# Designing a minibinder for an archaeal FAS1 domain

A binder for this site had to cover exposed hydrocarbon without stranding the polar groups around it. The target, a FAS1 domain-containing protein from Archaea, presented helices and loops in which methionine, leucine, isoleucine and tyrosine lay among serines, threonines and charged residues. Burying nonpolar surface is generally favorable, whereas a polar group stripped of water needs a new partner.

Target sequence: MINQPQSDIMTVLMGMNETDTAKSMMVTGSIDRVLSRGTHTVFAPGETVIREMDADREQISALTNYMHTANQTMQGFITDSMVMPADMARGKTITMLNGKTLSASSKDGTLMLDGARITRAIQATNGMIYVIDSIPGQ

Starting binder, 68 residues: SPPFFPILSFDEAMELLEPAEGGSDDEVLEAARAFLNYLRGNPPPDRERAARAQAHAERLVEEYEARQ

In silico complex, binder last:
Amino acid sequence: MINQPQSDIMTVLMGMNETDTAKSMMVTGSIDRVLSRGTHTVFAPGETVIREMDADREQISALTNYMHTANQTMQGFITDSMVMPADMARGKTITMLNGKTLSASSKDGTLMLDGARITRAIQATNGMIYVIDSIPGQ
Amino acid sequence: SPPFFPILSFDEAMELLEPAEGGSDDEVLEAARAFLNYLRGNPPPDRERAARAQAHAERLVEEYEARQ
């Protein structure tokens, strides 16, 4: 039943339509450079999540500030290890690239990350992609 | 909670690149690189405008890298 993954994380993300804003932020922030080496797990917010985020809109005064903010924001959704669904269900504590720690769990057969529900899990050649339906820790 | 990061439109990104071109060599180089990243993640529907903007930013990177 399970085939070998055929595409790396960024290639899979570029082919998905439910994470358009998250993938745009990752490319804008040069996260594809971070993902080019080693193994990673990406927790990608879906488009519904992005539209519902109520955060202070930054005053964008320079492209370099924009790029750095996109990079720093997305580092909170990426970890430098392969986190499999079984690891999530076991309750692994996950340290993100920005140093934030989040707790995985399973609730009634649904994988969770600090209260955010995992709606999809996709294995890539260099790691895992999980789509989340809310921002963890909210 | 982390703030939502708004996506700049192509015109807004262009408006940020133009003033940066009058800055120091480092400022020009960093802005041109940031613009190319933006464009990769946010391709506008007008492919000809996008291609000209990309070529412009690529020339800036090449020129300002040569200056060190």
């Amino acid at each position: 039943m399970i085939n070998q993954p055929q595409s790396d994380i960024m290639t899979v993300l570029m082919g998905m339509n439910e994470t358009d804003t998250a993938k745009s932020m990752m490319v804008t922030g040069s996260i594809d450079r971070v993902l080019s080496r080693g193994t990673h797990t990406v927790f990608a917010p879906g488009e519904t999540v992005i539209r519902e985020m109520d955060a202070d809109r930054e005053q964008i005064s320079a492209l370099t500030n924009y790029m750095h903010t996109a990079n720093q924001t997305m580092q909170g959704f990426i970890t430098d290890s392969m986190v499999m669904p079984a690891d999530m269900a076991r309750g692994k504590t996950i340290t993100m690239l920005n140093g934030k720690t989040l707790s995985a769990s399973s609730k009634d057969g649904t994988l969770m990350l600090d209260g955010a529900r995992i709606t999809r899990a996709i294995q890539a050649t260099n790691g895992m992609i999980y789509v989340i339906d809310s921002i963890p820790g909210q | 909670s982390p703030p939502f990061f708004p996506i700049l439109s192509f015109d807004e990104a262009m408006e940020l690149l133009e003033p940066a071109e009058g800055g120091s060599d480092d400022e020009v180089l960093e802005a041109a690189r940031a613009f190319l990243n933006y464009l990769r993640g946010n391709p506008p529907p007008d492919r000809e405008r996008a291609a000209r903007a990309q070529a412009h930013a690529e020339r800036l990177v090449e020129e300002y890298e040569a200056r060190q």

All structures and outcomes here came from prediction, and none was measured in a laboratory.

Initially, the binder's N-terminal loop lay along the target around Tyr66. Its first two helices met target Leu63, and the second continued toward target Val27 and Asp32. Each mutant was made from the working design, the best so far, and compared with it.

## Arg40→Trp

This mutant ranked worse. In the binder's second helix, Arg40 had rested against target Val27 and formed a salt bridge with target Asp32. Tryptophan offered nonpolar bulk but no positive charge, and the binder's placement became uncertain.

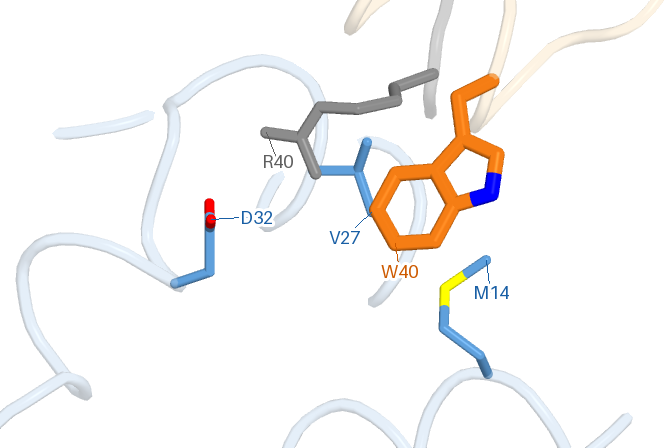
Arg40→Trp near target Val27 and Asp32, with the old side chain gray, the new one orange and target residues blue. Here and below, any dashes link polar atoms that lie close in one sampled model; the discussion ignores those that don't recur across predictions.

## Pro19→Lys

The modelled interaction got stronger, and this mutant became the working design. Pro19, in the first helix, had no lasting target contact, and lysine only grazed target Ser61. That explained little. Proline lacks a backbone NH for helical hydrogen bonding, so replacing it may have steadied the helix.

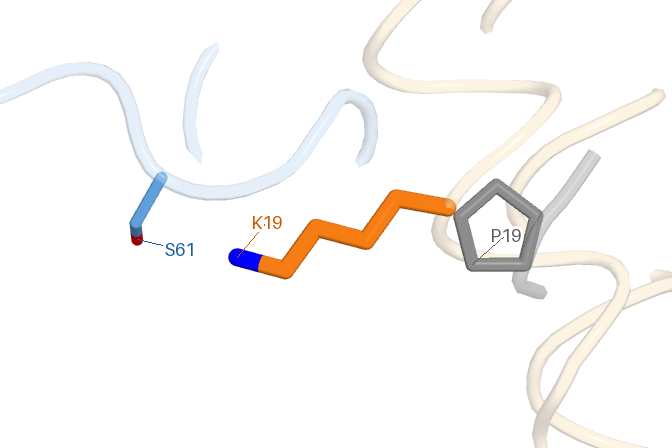
Pro19→Lys beside target Ser61.

## Leu8→Thr

Predicted binding was much weaker. Leu8, in the N-terminal loop, had nestled against target Ile60 and Tyr66, with a backbone hydrogen bond to the latter. With threonine, no reliable arrangement emerged. A shorter, polar side chain branched next to the backbone probably fitted this nonpolar patch poorly.

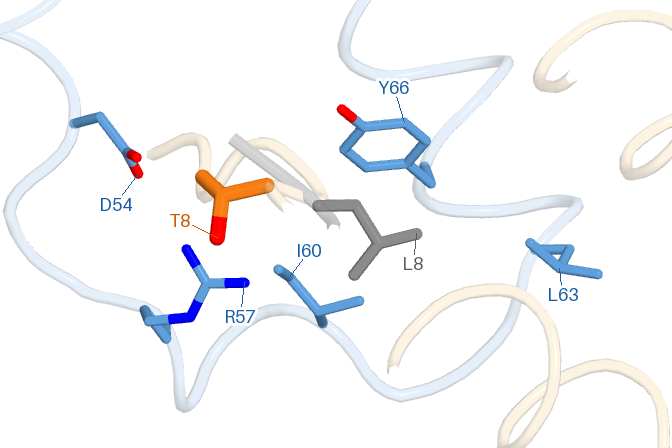
Leu8→Thr overlaid on the earlier design's pose, near target Ile60, Leu63 and Tyr66.

## Arg40→Tyr

Tyrosine here ranked far worse, and the complex could not be modelled with confidence. Like tryptophan, it replaced a flexible cation with a neutral ring, suggesting that an aromatic surface for target Val27 could not make up for the salt bridge to target Asp32.

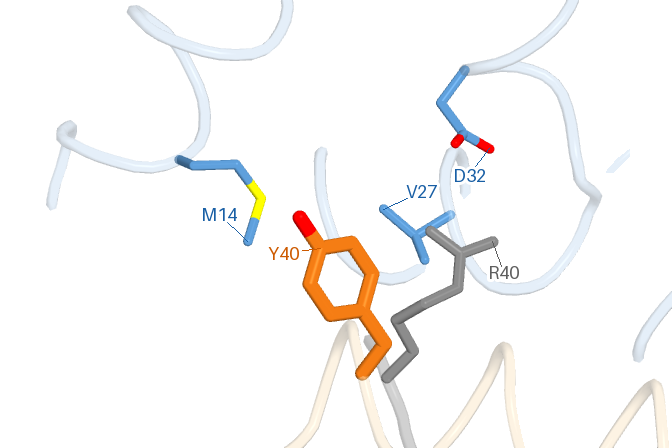
Arg40→Tyr near target Val27 and Asp32.

## Phe35→Tyr

The ranking stayed about the same, so Phe35 was retained. Either ring leaned from the second helix onto target Leu63, and the added hydroxyl brought no apparent benefit or cost.

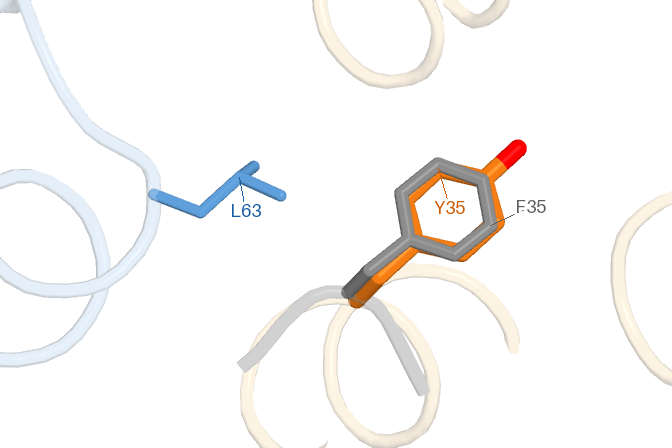
Phe35→Tyr beside target Leu63.

## Pro2→His + Gly41→Leu

This pair was predicted to bind much more weakly. Pro2, in the N-terminal loop, had no persistent partner, while Gly41, in the second helix, had skimmed target Ser24 and Val27. The mutant's position on the target was poorly defined. Leucine may have crowded a narrow gap, but the two mutations could not be separated.

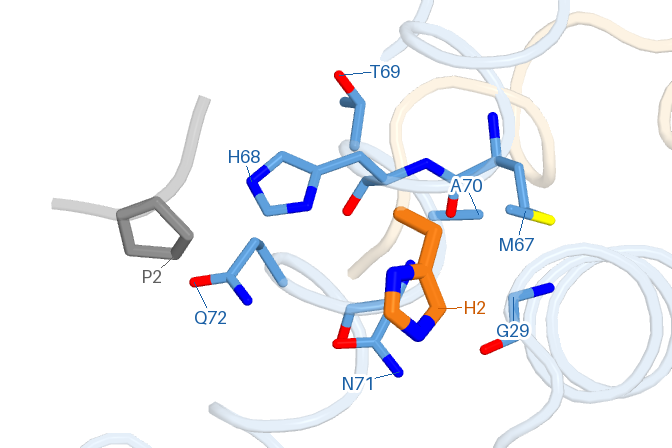
Pro2→His overlaid on the earlier design's pose, with target His68, Thr69 and Asn71 among the residues drawn.

## Glu12→Arg

The modelled interaction was essentially unchanged, and Glu12 stayed. This first-helix glutamate had formed a salt bridge with target Arg57. Arginine lay against the same residue despite their like charges, and the binder shifted. Its Phe5 traded target Met25 and Tyr66 for Thr21, Ala22 and Pro45, while its Phe4 left target Met53. The rearrangement may have offset the lost attraction.

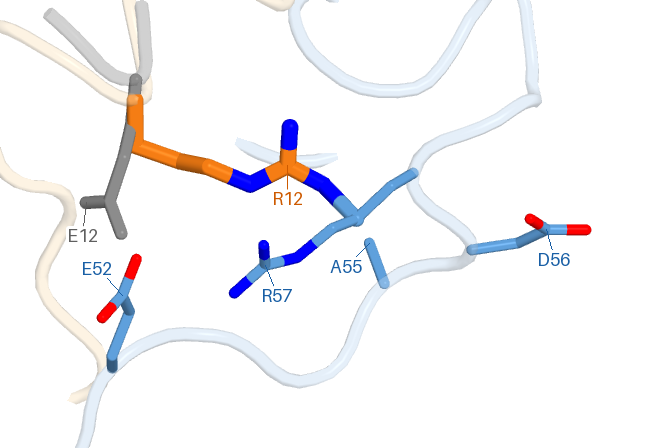
Glu12→Arg near target Asp56 and Arg57.

## Leu16→Ile

With isoleucine, the design ranked worse. Leu16, in the first helix, had covered target Ser61, Ala62 and Leu63, and its isomer no longer reached Ser61. Binder Asn37 gained hydrogen bonds to the backbone of target Val27 and Thr28, along with contact with Met67, but lost its packing on Thr28. Isoleucine's different shape, or its lower preference for helices, could explain the decline.

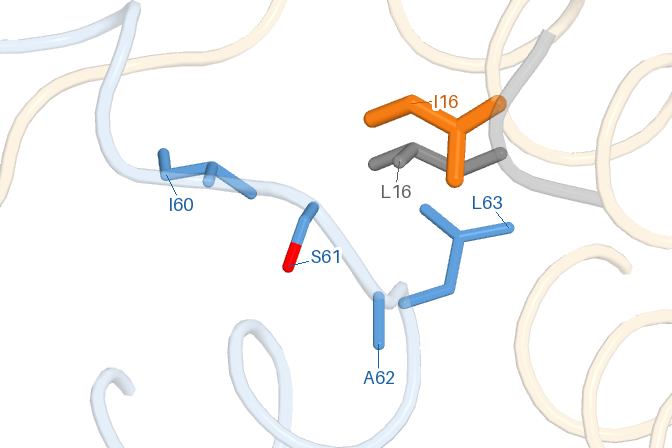
Leu16→Ile beside target Ser61, Ala62 and Leu63.

## Gly41→Ala

This mutant was predicted to bind more tightly and was carried forward. Where glycine had only brushed target Ser24 and Val27, alanine sat against both. Its methyl group probably filled a small gap, and alanine also favors helices. The gain came despite losing the salt bridge from binder Glu12 to target Arg57 and the hydrogen bond from binder Asn42 to target Thr28.

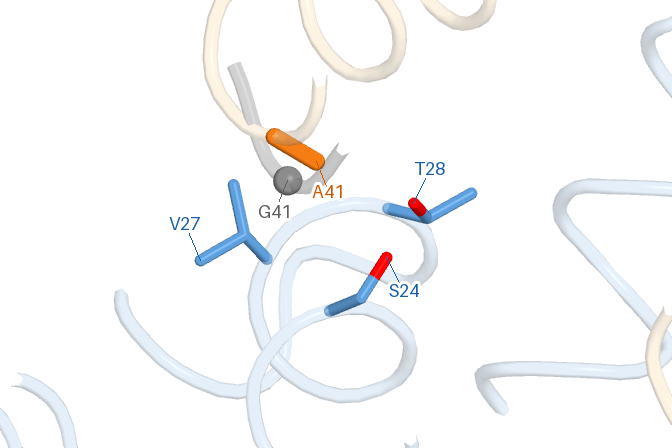
Gly41→Ala beside target Ser24, Val27 and Thr28.

## Arg40→Thr

The modelled interaction got weaker. Threonine kept the contact with target Val27 and removed a positive charge near target Arg33, but gave up the bridge to Asp32. Elsewhere, binder Phe4 exchanged target Thr73 for Pro45, Ile50 and Phe77. Large and small neutral replacements had now all ranked below arginine, pointing to its charge as the likely common factor.

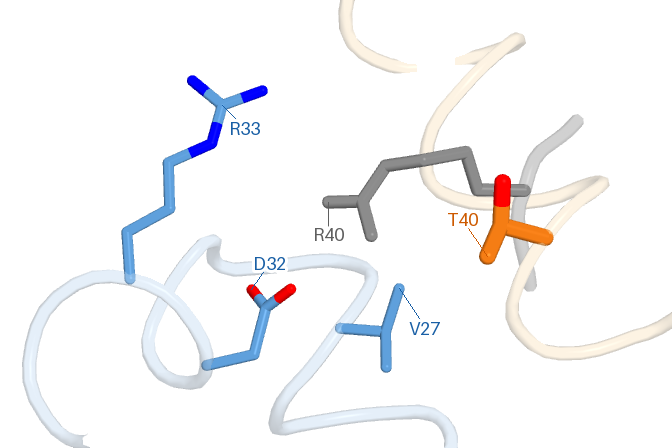
Arg40→Thr near target Val27, Asp32 and Arg33.

## Ala31→Ser + Ala55→Glu

Together these ranked better and entered the working design. Binder position 31, in the second helix, touched target Leu63 both before and after. Binder position 55, in the third helix, had no regular target contact in either form. The contacts did not explain the gain, and neither mutation could be credited alone.

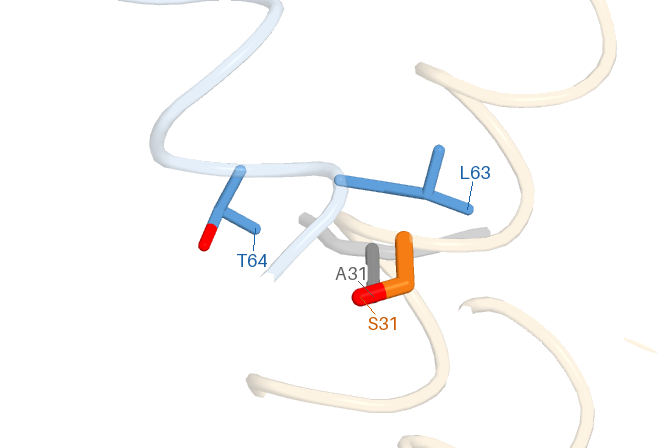
Ala31→Ser beside target Leu63 and Thr64.

## Glu15→Arg

Reversing this first-helix charge weakened the predicted binding. Neither side chain engaged the target consistently, so the contacts offered no explanation.

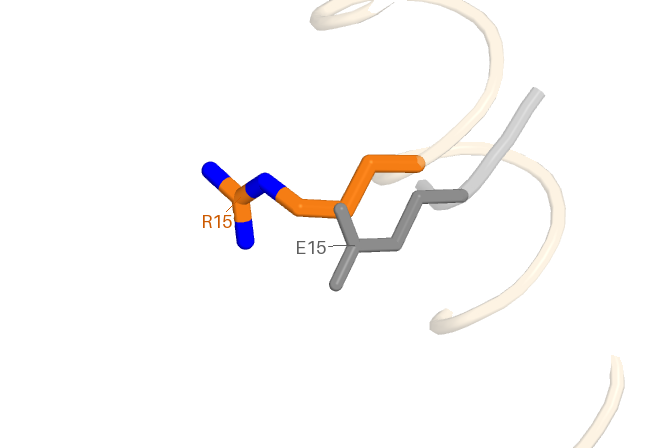
Glu15→Arg, with no target residue close enough to be drawn.

## Phe4→Arg + Leu8→Ile

The double mutant ranked far worse. Phe4, in the N-terminal loop, had lain against target Met53, Asp54 and Thr73, whereas arginine only glanced off Met53 and Asp56. Ile8 still met target Ile60 and Tyr66 but lacked the backbone hydrogen bond. Binder Ile7 and Glu12 gained polar contacts with target Arg57, while binder Asn37 lost its bond to the backbone of target Thr28. Either mutation could have been responsible.

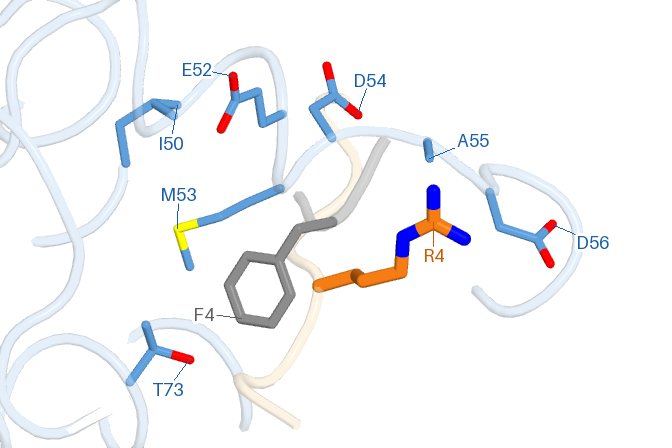
Phe4→Arg near target Met53, Asp54, Asp56 and Thr73.

## Phe4→Thr + Ala34→Gly

The modelled interaction became much weaker. Thr4 made only faint contact with target Met53, Ala55, Thr69 and Thr73. In the second helix, Ala34 had fitted against target Leu63 and Met67, but glycine scarcely reached Met67. The binder again picked up contacts with target Arg57 and lost the Thr28 backbone bond. Both mutations removed nonpolar surface, a plausible cause, though their shares were unknown.

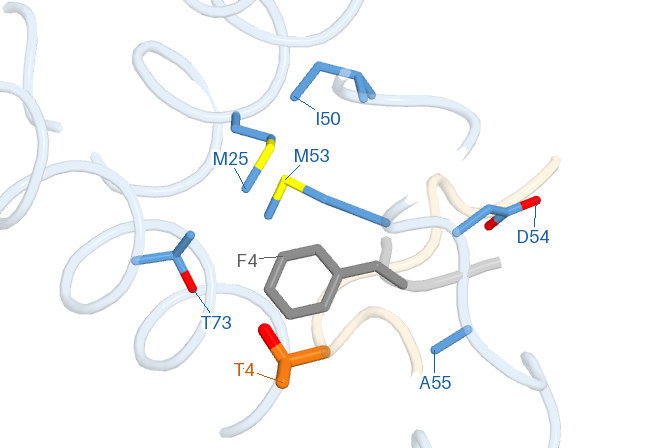
Phe4→Thr near target Met53, Ala55 and Thr73.

## Leu8→Ile

On its own, this mutation ranked far worse. Isoleucine preserved the contacts with target Ile60 and Tyr66, including the backbone hydrogen bond. Binder Leu16 gained target Ile60, while binder Phe4 lost target Asp54 and binder Asn37 lost the Thr28 backbone bond. These changes did not readily explain so large a drop. Isoleucine and threonine both branch at the β-carbon, which may have strained the loop. The earlier pair's decline therefore could not be pinned on Phe4→Arg.

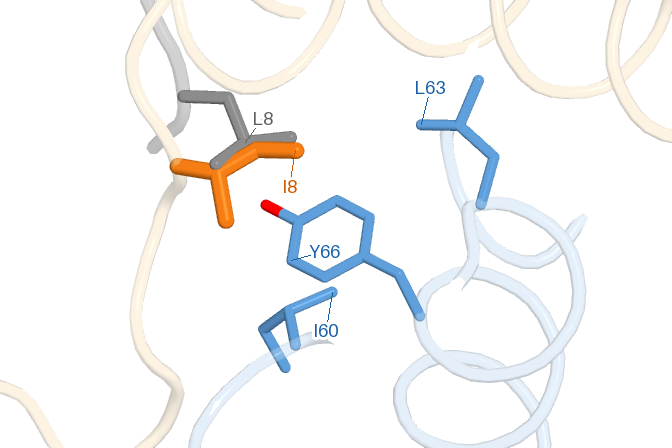
Leu8→Ile beside target Ile60, Leu63 and Tyr66.

## His56→Tyr

Predicted binding held roughly level, and His56 was kept. Neither residue at this third-helix position maintained contact with the target. A new contact between binder Pro2 and target Arg57 made no evident difference.

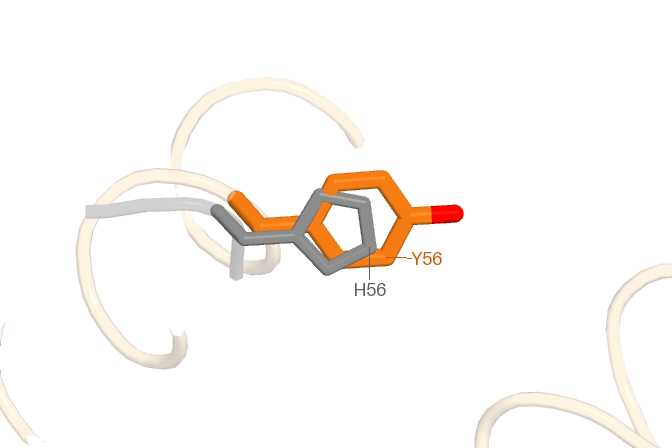
His56→Tyr, with no target residue near enough to be drawn.

## The final design

The best design carried Pro19→Lys, Ala31→Ser, Gly41→Ala and Ala55→Glu. It ranked far better than the start, and its interface was predicted with confidence.

Final sequence: SPPFFPILSFDEAMELLEKAEGGSDDEVLESARAFLNYLRANPPPDRERAARAQEHAERLVEEYEARQ

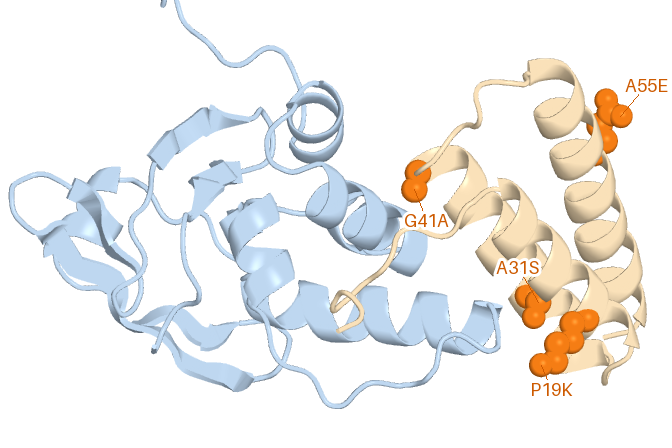
The final complex, with the target pale blue, the binder pale orange and side chains that differ from the start as orange spheres.

## What this target wanted from a binder

The predictions favored a closely fitted nonpolar core. Binder position 8 called for leucine against target Ile60 and Tyr66, and position 16 for leucine across target Ser61, Ala62 and Leu63. Binder Phe4 and Phe5 covered the surface around target Met53, Met25 and Tyr66, while binder Leu17, Ser31, Ala34 and Phe35 surrounded target Leu63. Tyrosine served about equally well at 35, but the need for Phe4, Phe5, Leu17 and Ala34 was never tested singly.

At the rim, the predictions favored arginine at binder position 40, paired with target Asp32, and a small alanine at 41, against target Ser24 and Val27. Binder Asn37 and Asn42 supplied hydrogen bonds nearby, and lysine was preferred to proline at 19.

The predictions argued against β-branched replacements for Leu8 or Leu16, neutral replacements for Arg40, and arginine at 15. Changes at Phe4, shrinking Ala34 and placing leucine at 41 warranted caution, although the evidence against them came only from paired mutations.